# Tuning a nanobody against a DUF1488 domain-containing protein

This site on a DUF1488 domain-containing protein poses a problem of mixed chemistry. Leucines, methionines and a phenylalanine lie on helices and loops among charged side chains, so a binder must cover the greasy surface while leaving each charge with water or a partner.

Target sequence: MKSIEFPAGTPRYCAADLTLTCTASVDGTYACYAVTAEALEEHFGARSWRQEDLLQAMETHRGTIEDMARSLFKLTDSHDIVLRSGHFRFGM

Starting nanobody: QLQLVESGGGLVQAGGSMRLSCAASGTIANYIVGWHRQAPGKQRELVAKIVVDLTNYDDSVKGRFTISRDNTKNTVYLQMNSLKVEDTAVYYCAALNLLGPDRDYWGQGTQVTVSS

Modelled complex:
């Protein structure tokens, strides 16, 4: 069973990729996941793709986003994953 | 291409139980799988979903319905207990690959009818 941890910290914004990136740890080794601006807008209430709006949406829904990241880290050996809008389709 | 086939629907009395199955043509472990339903004159709605080992339920079915997955049989189940007339609908299984392109796969549906 993998040990997956999500340290506290402010996501890093990347304007070129339109993503927020957060640090994770998988079995004690550095990992990261990115969340697309599209996902934050479509599913998490970001008002726009501006950094401040994306960060607010991420902070408000951090637990749900981390749950999805945990699921993907369990399914893959990659330590660098991207959460896209499709990962949150089937809403609720 | 993943194919999904629902089974287990039929007629049941209110208060009764029923188990739906969604058999997949291939490995399902990497997929979000959801059960949706569409009652006459209503829009299709998500009832329950499973992502790896995480489950979520619509409030109208919490405590009554349980989604589960058997990866060795590539099958997802919906156990429906304490059925109500308002649960009457066509139930659809849908899946989306977490590790691939954003493409939905849908079954043909199975009718569940709850009589009073």
């Amino acid at each position: 069973m993998k040990s997956i941890e999500f340290p506290a910290g402010t996501p890093r914004y990347c304007a070129a990729d339109l993503t927020l990136t957060c640090t994770a740890s998988v079995d004690g080794t550095y990992a990261c996941y990115a969340v697309t601006a599209e996902a934050l807008e479509e599913h998490f209430g970001a008002r726009s793709w501006r950094q401040e709006d994306l960060l607010q949406a991420m902070e408000t829904h951090r637990g749900t986003i981390e749950d999805m990241a945990r699921s993907l880290f369990k399914l893959t050996d990659s330590h660098d994953i991207v959460l896209r809008s499709g990962h949150f389709r089937f809403g609720m | 291409q993943l194919q999904l086939v629902e089974s287990g629907g039929g007629l049941v009395q209110a208060g009764g139980s029923m188990r739906l199955s969604c058999a997949a043509s291939g490995t399902i472990a990497n997929y979000i799988v959801g059960w949706h339903r569409q009652a006459p004159g209503k829009q299709r709605e998500l009832v329950a979903k499973i992502v790896v080992d995480l489950t979520n339920y619509d409030d109208s079915v919490k405590g009554r319905f349980t989604i589960s997955r058997d990866n060795t049989k590539n099958t997802v189940y919906l156990q429906m207990n304490s059925l109500k007339v308002e649960d009457t609908a066509v139930y659809y299984c849908a899946a989306l690959n977490l590790l691939g392109p954003d493409r939905d796969y849908w079954g043909q549906g199975t009718q569940v009818t709850v009589s009073s």

All structures and effects on binding described here are computed, not measured. Numbering runs sequentially along each chain rather than following an antibody scheme.

At the start, the binder's CDR2 lies along the target helix bearing Asp67, Met68, Ser71 and Lys74. CDR3 reaches the target's Leu72, Leu75 and the stretch from Arg84 to Phe90, while the binder's Ile32, His36, Leu46 and Ala94 gather around Phe90. Each variant is built from and compared with the template, the best design so far.

## A29I

The CDR1 swap A29I is predicted to be harmless, and the template stays. Alanine only grazes the target's Leu75, as does isoleucine, so the extra hydrophobic bulk finds little to cover.

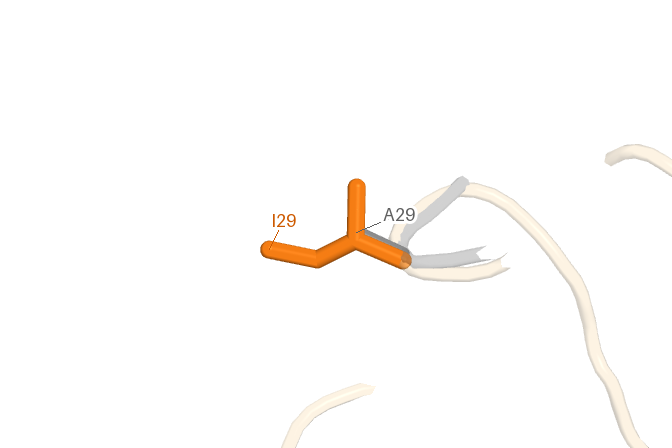
A29I, with the old side chain gray and the new one orange; target residues, blue in close-ups, are too distant to be drawn here. These views use one predicted model apiece and draw its polar contacts as dashes; the text follows the consensus of the predictions, so the two can differ.

## D104A

With D104A in CDR3, predicted affinity is about the same, and aspartate is retained. Alanine gives up packing and a salt bridge with the target's Arg89, and the binder's Asp102 loses a hydrogen bond to the backbone of target Gly86. Water competes for such polar partners, which may explain why losing them costs so little.

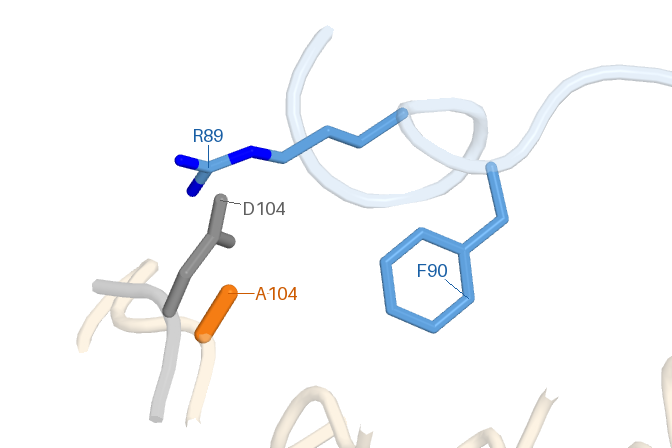
D104A beside the target's Arg89 and Phe90.

## N56T and L98R

Together, N56T in CDR2 and L98R in CDR3 are predicted to be very harmful and are dropped. In the template, Asn56 rests against the target's Met92, and Leu98 against its Leu72, Leu75 and His87. The variant cannot be placed reliably, so its contacts are unknown. Forcing a charge among leucines is a plausible cause, though neither swap is tested alone.

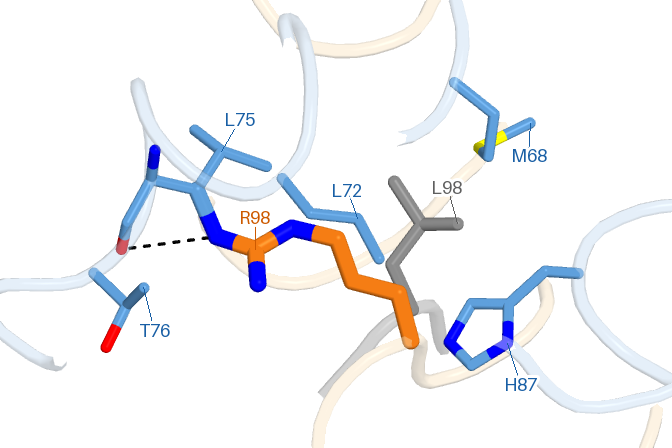
L98R with the target's Met68, Leu72, Leu75, Thr76 and His87.

## L98W and G100R

The CDR3 pair L98W and G100R leaves predicted affinity about level and is not adopted. Tryptophan keeps the contacts with target Leu72 and Leu75 and the backbone hydrogen bond to His87, but packs against Thr76 in place of His87. Arg100 finds no lasting partner, whereas the glycine backbone bonds to target Arg84. The patch around binder position 98 appears to accept a large, uncharged side chain.

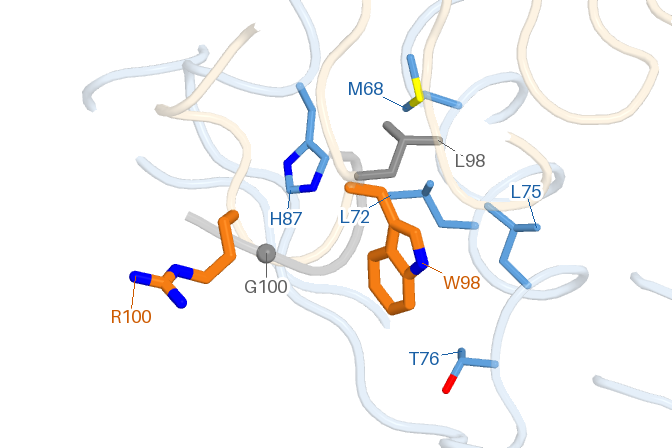
L98W and G100R, with target residues including Leu72, Leu75, Thr76 and His87.

## N30V and Y57T

Combining N30V in CDR1 with Y57T in CDR2 is expected to make little difference, so the template stands. Valine settles against the target's Leu75, which asparagine only brushes, while position 57 stays at the fringe of target Met92. An added contact need not bring a predicted gain.

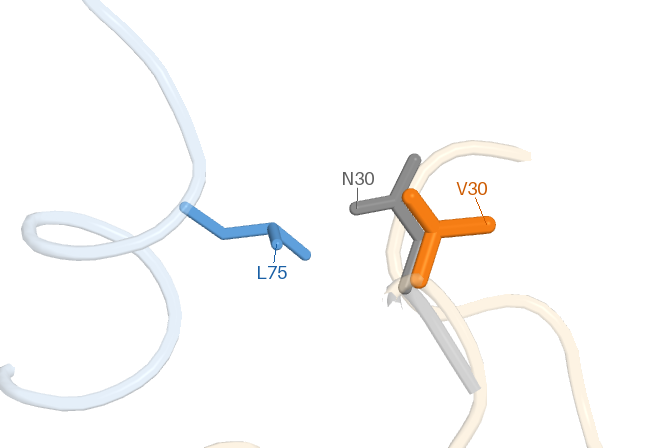
N30V next to the target's Leu75.

## L54R

L54R in CDR2 is predicted to be helpful, and this variant becomes the template. Leucine simply leans on the target's Asp67. Arginine keeps that contact and adds hydrogen bonds to the Asp67 backbone and to target Ser71, although the binder's Leu96 loses its packing against Arg89. A long side chain with a polar tip probably suits this polar part of the helix better than a hydrocarbon does.

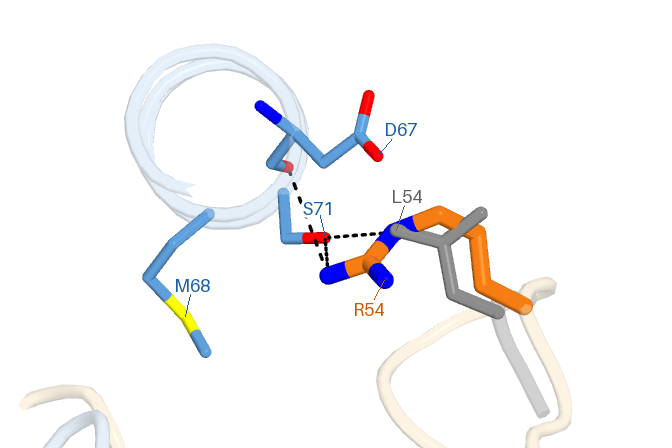
L54R with the target's Asp67, Met68 and Ser71.

## D53G and Y57F

A variant carrying D53G and Y57F in CDR2 is far less likely to bind, by the model, and is discarded. The template's Asp53 forms a salt bridge with target Lys74, whereas Tyr57 hardly reaches Met92. No trustworthy bound arrangement emerges for the variant. Glycine removes the charge and may loosen the loop, making it the likelier culprit, but the two effects cannot be separated.

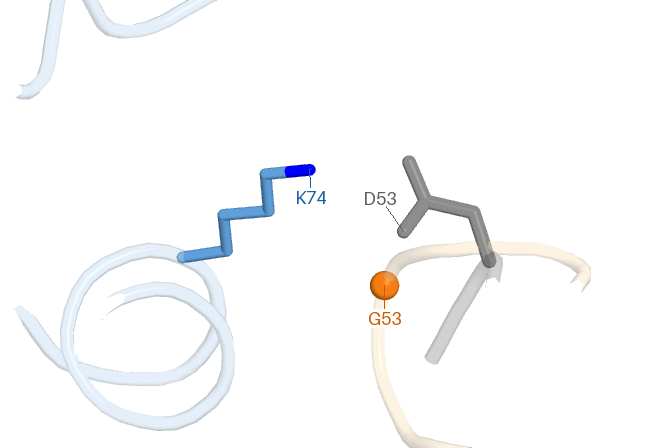
D53G near the target's Lys74, with the variant laid onto the template's pose.

## L98M

Predicted affinity is higher with L98M, which joins Arg54 in the template. Like leucine, methionine lies against the target's Leu72 and Leu75 and makes a backbone hydrogen bond to His87. It also packs against Ser71 and His87, suggesting that a flexible, unbranched chain follows this surface more closely. Elsewhere, the binder's Ile32 gains contact with target Met68, and its Asp102 forms a salt bridge with Arg84.

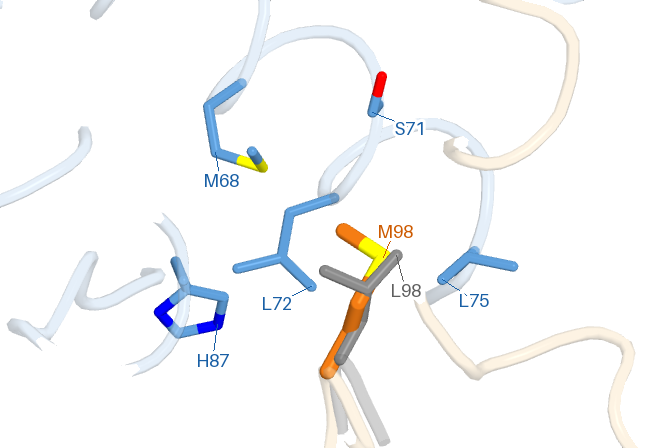
L98M among the target's Met68, Ser71, Leu72, Leu75 and His87.

## D58L

The CDR2 swap D58L is predicted to be neutral and is left behind. Aspartate and leucine both merely skim the target's Met92, so trading charge for grease changes little at the interface.

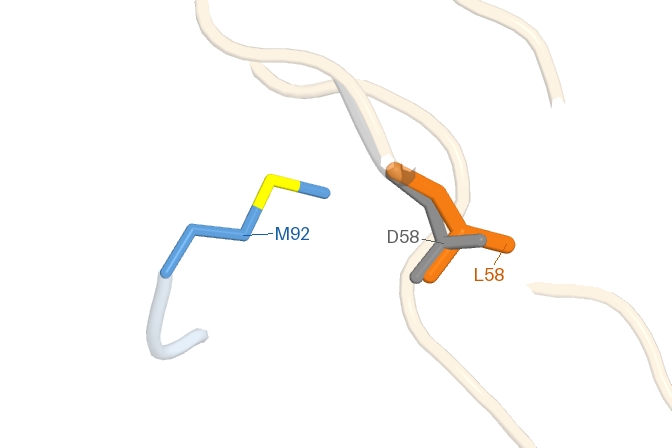
D58L near the target's Met92.

## A95W

A95W in CDR3 is expected to hurt badly, so alanine stays. Either residue makes only glancing contact with the target's Phe90. The binder's Asp102 loses its salt bridge to Arg84, while its Asp53 gains packing against Lys74. These shifts hardly explain so large an effect; the bulky ring may instead disturb the base of CDR3.

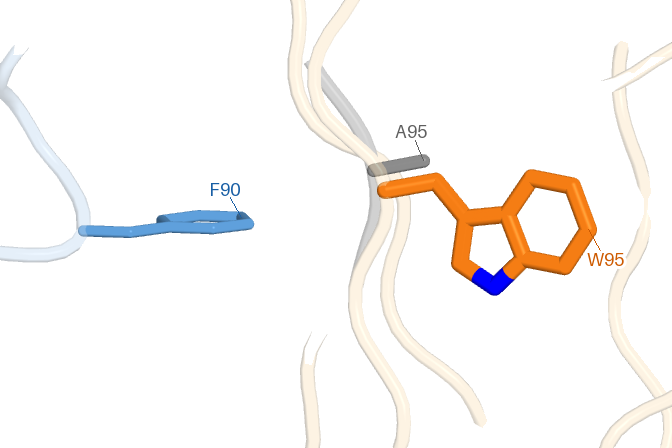
A95W beside the target's Phe90.

## V51S

With V51S in CDR2, predicted affinity is lower, and the template keeps valine. Serine exchanges nonpolar packing against target Met68 for a hydrogen bond to Ser71. The binder's Ile32 and Met98 also stop packing against His87, and gains such as a salt bridge from Arg54 to target Asp67 do not compensate. Hydrophobic cover seems worth more here than new polar bonds.

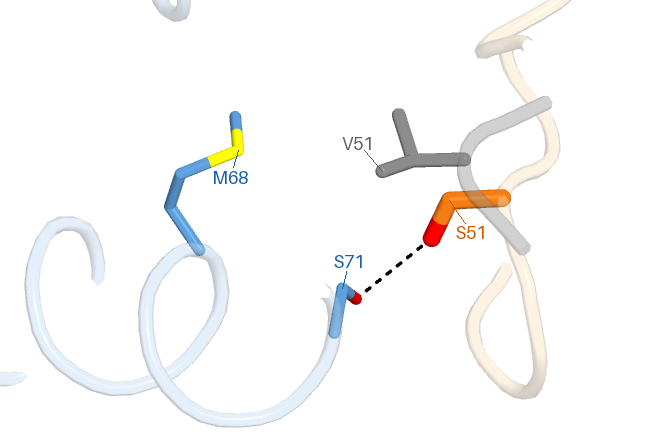
V51S with the target's Met68 and Ser71.

## K49V

K49V in CDR2 is predicted to be harmless but is not carried forward. Lysine donates a hydrogen bond to the backbone of target Gly91. Valine instead touches Met92, while the binder's Leu46 and Asn56 lose their hold on that residue and Ile32 parts from Met68. The exchange appears roughly even.

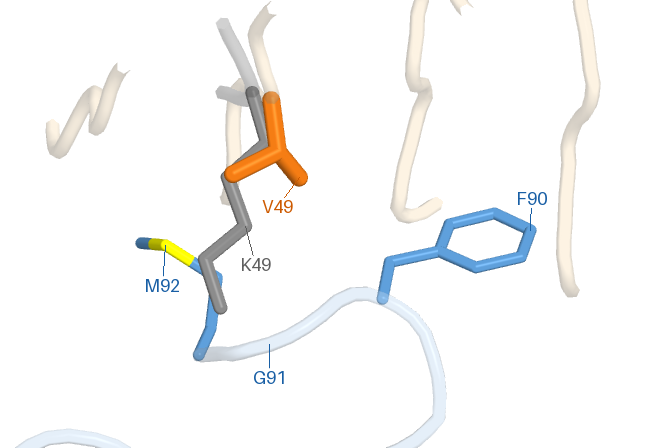
K49V with the target's Phe90, Gly91 and Met92.

## D58P

The D58P variant is about as likely to bind as the template, by the model, and does not replace it. Proline loses aspartate's faint contact with target Met92. As with leucine, this peripheral position seems tolerant.

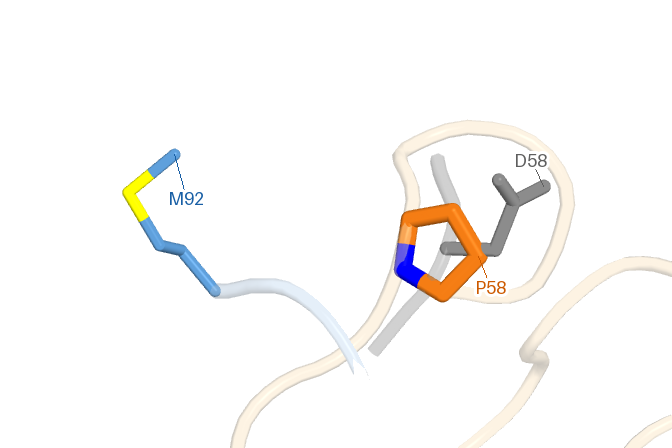
D58P near the target's Met92.

## L96I and G100N

Together, L96I and G100N in CDR3 are expected to help, and both enter the template. Ile96 keeps leucine's contact with target Phe90 but not with Arg89, and Asn100 loses glycine's backbone bond to Arg84 without finding a steady partner.

The new contacts come from the binder's Pro101, which settles against Gly86 and His87 and makes a backbone hydrogen bond to Arg89. Meanwhile, binder Asp102 loses its bonds to Arg84 and Gly86, and Met98 its packing against His87. The loop probably reseats itself, and neither swap alone can be credited.

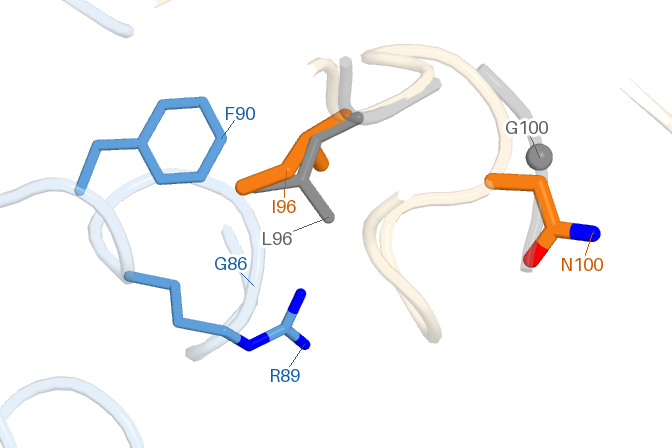
L96I and G100N with the target's Gly86, Arg89 and Phe90.

## R54E and M98L

Pairing R54E with M98L leaves predicted affinity essentially unchanged, and the template is kept. Arg54 now forms a salt bridge with target Asp67 but lies near the like charge of Arg70; glutamate pairs with target Lys74 instead. Leu98 loses methionine's contact with Ser71. Since methionine is favored over leucine as a single swap, glutamate may be offsetting a loss, and position 54 seems able to use either charge.

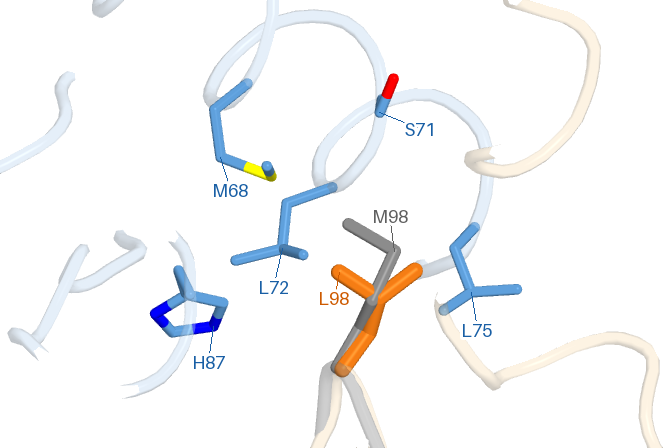
M98L among the target's Met68, Ser71, Leu72, Leu75 and His87.

## R103K

R103K in CDR3 is expected neither to help nor to hurt, and arginine remains. Both side chains are positive, and neither does more than brush the target's Arg89.

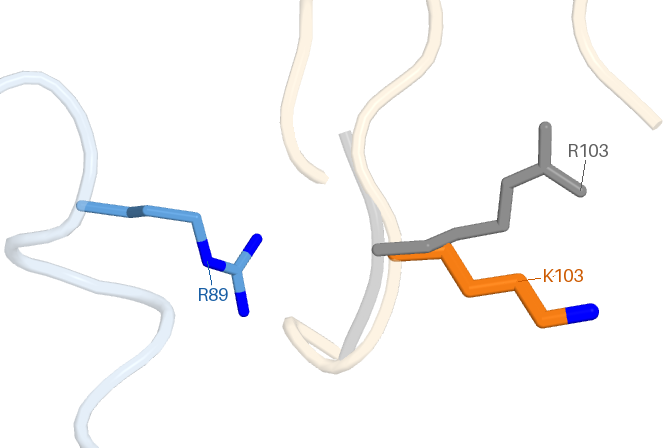
R103K near the target's Arg89.

## The resulting design

The best design carries L54R, L96I, L98M and G100N. Its predicted affinity is far higher than that of the start, and its interface is modelled with confidence.

Final sequence: QLQLVESGGGLVQAGGSMRLSCAASGTIANYIVGWHRQAPGKQRELVAKIVVDRTNYDDSVKGRFTISRDNTKNTVYLQMNSLKVEDTAVYYCAAINMLNPDRDYWGQGTQVTVSS

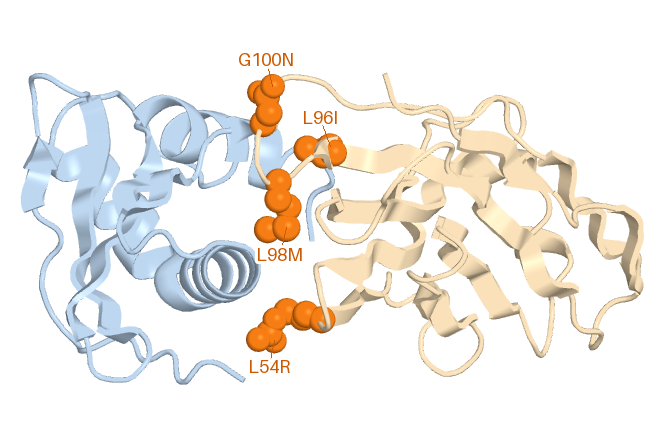
The whole final complex, with the target pale blue, the binder pale orange and side chains that differ from the start as orange spheres.

## What this target wants

The predictions favor nonpolar cover for the target's Met68, Leu72 and Leu75, supplied by valine at binder position 51 and a hydrophobic residue, preferably methionine, at 98. Target Phe90 is surrounded by the binder's Ile32, His36, Leu46, Ala94 and Ile96, of which only position 96 is varied here. Ile96 and Asn100 are favored as a pair, with Pro101 lying against the target.

Along the charged side of the helix, the model favors keeping Asp53 opposite target Lys74 and placing a long polar side chain at 54. Binder positions 29, 58 and 103 tolerate the swaps tried, and the Asp104 salt bridge appears dispensable.

The predictions argue against serine at 51 and great bulk at 95 and, less certainly because each comes with a second swap, against arginine at 98 and glycine at 53.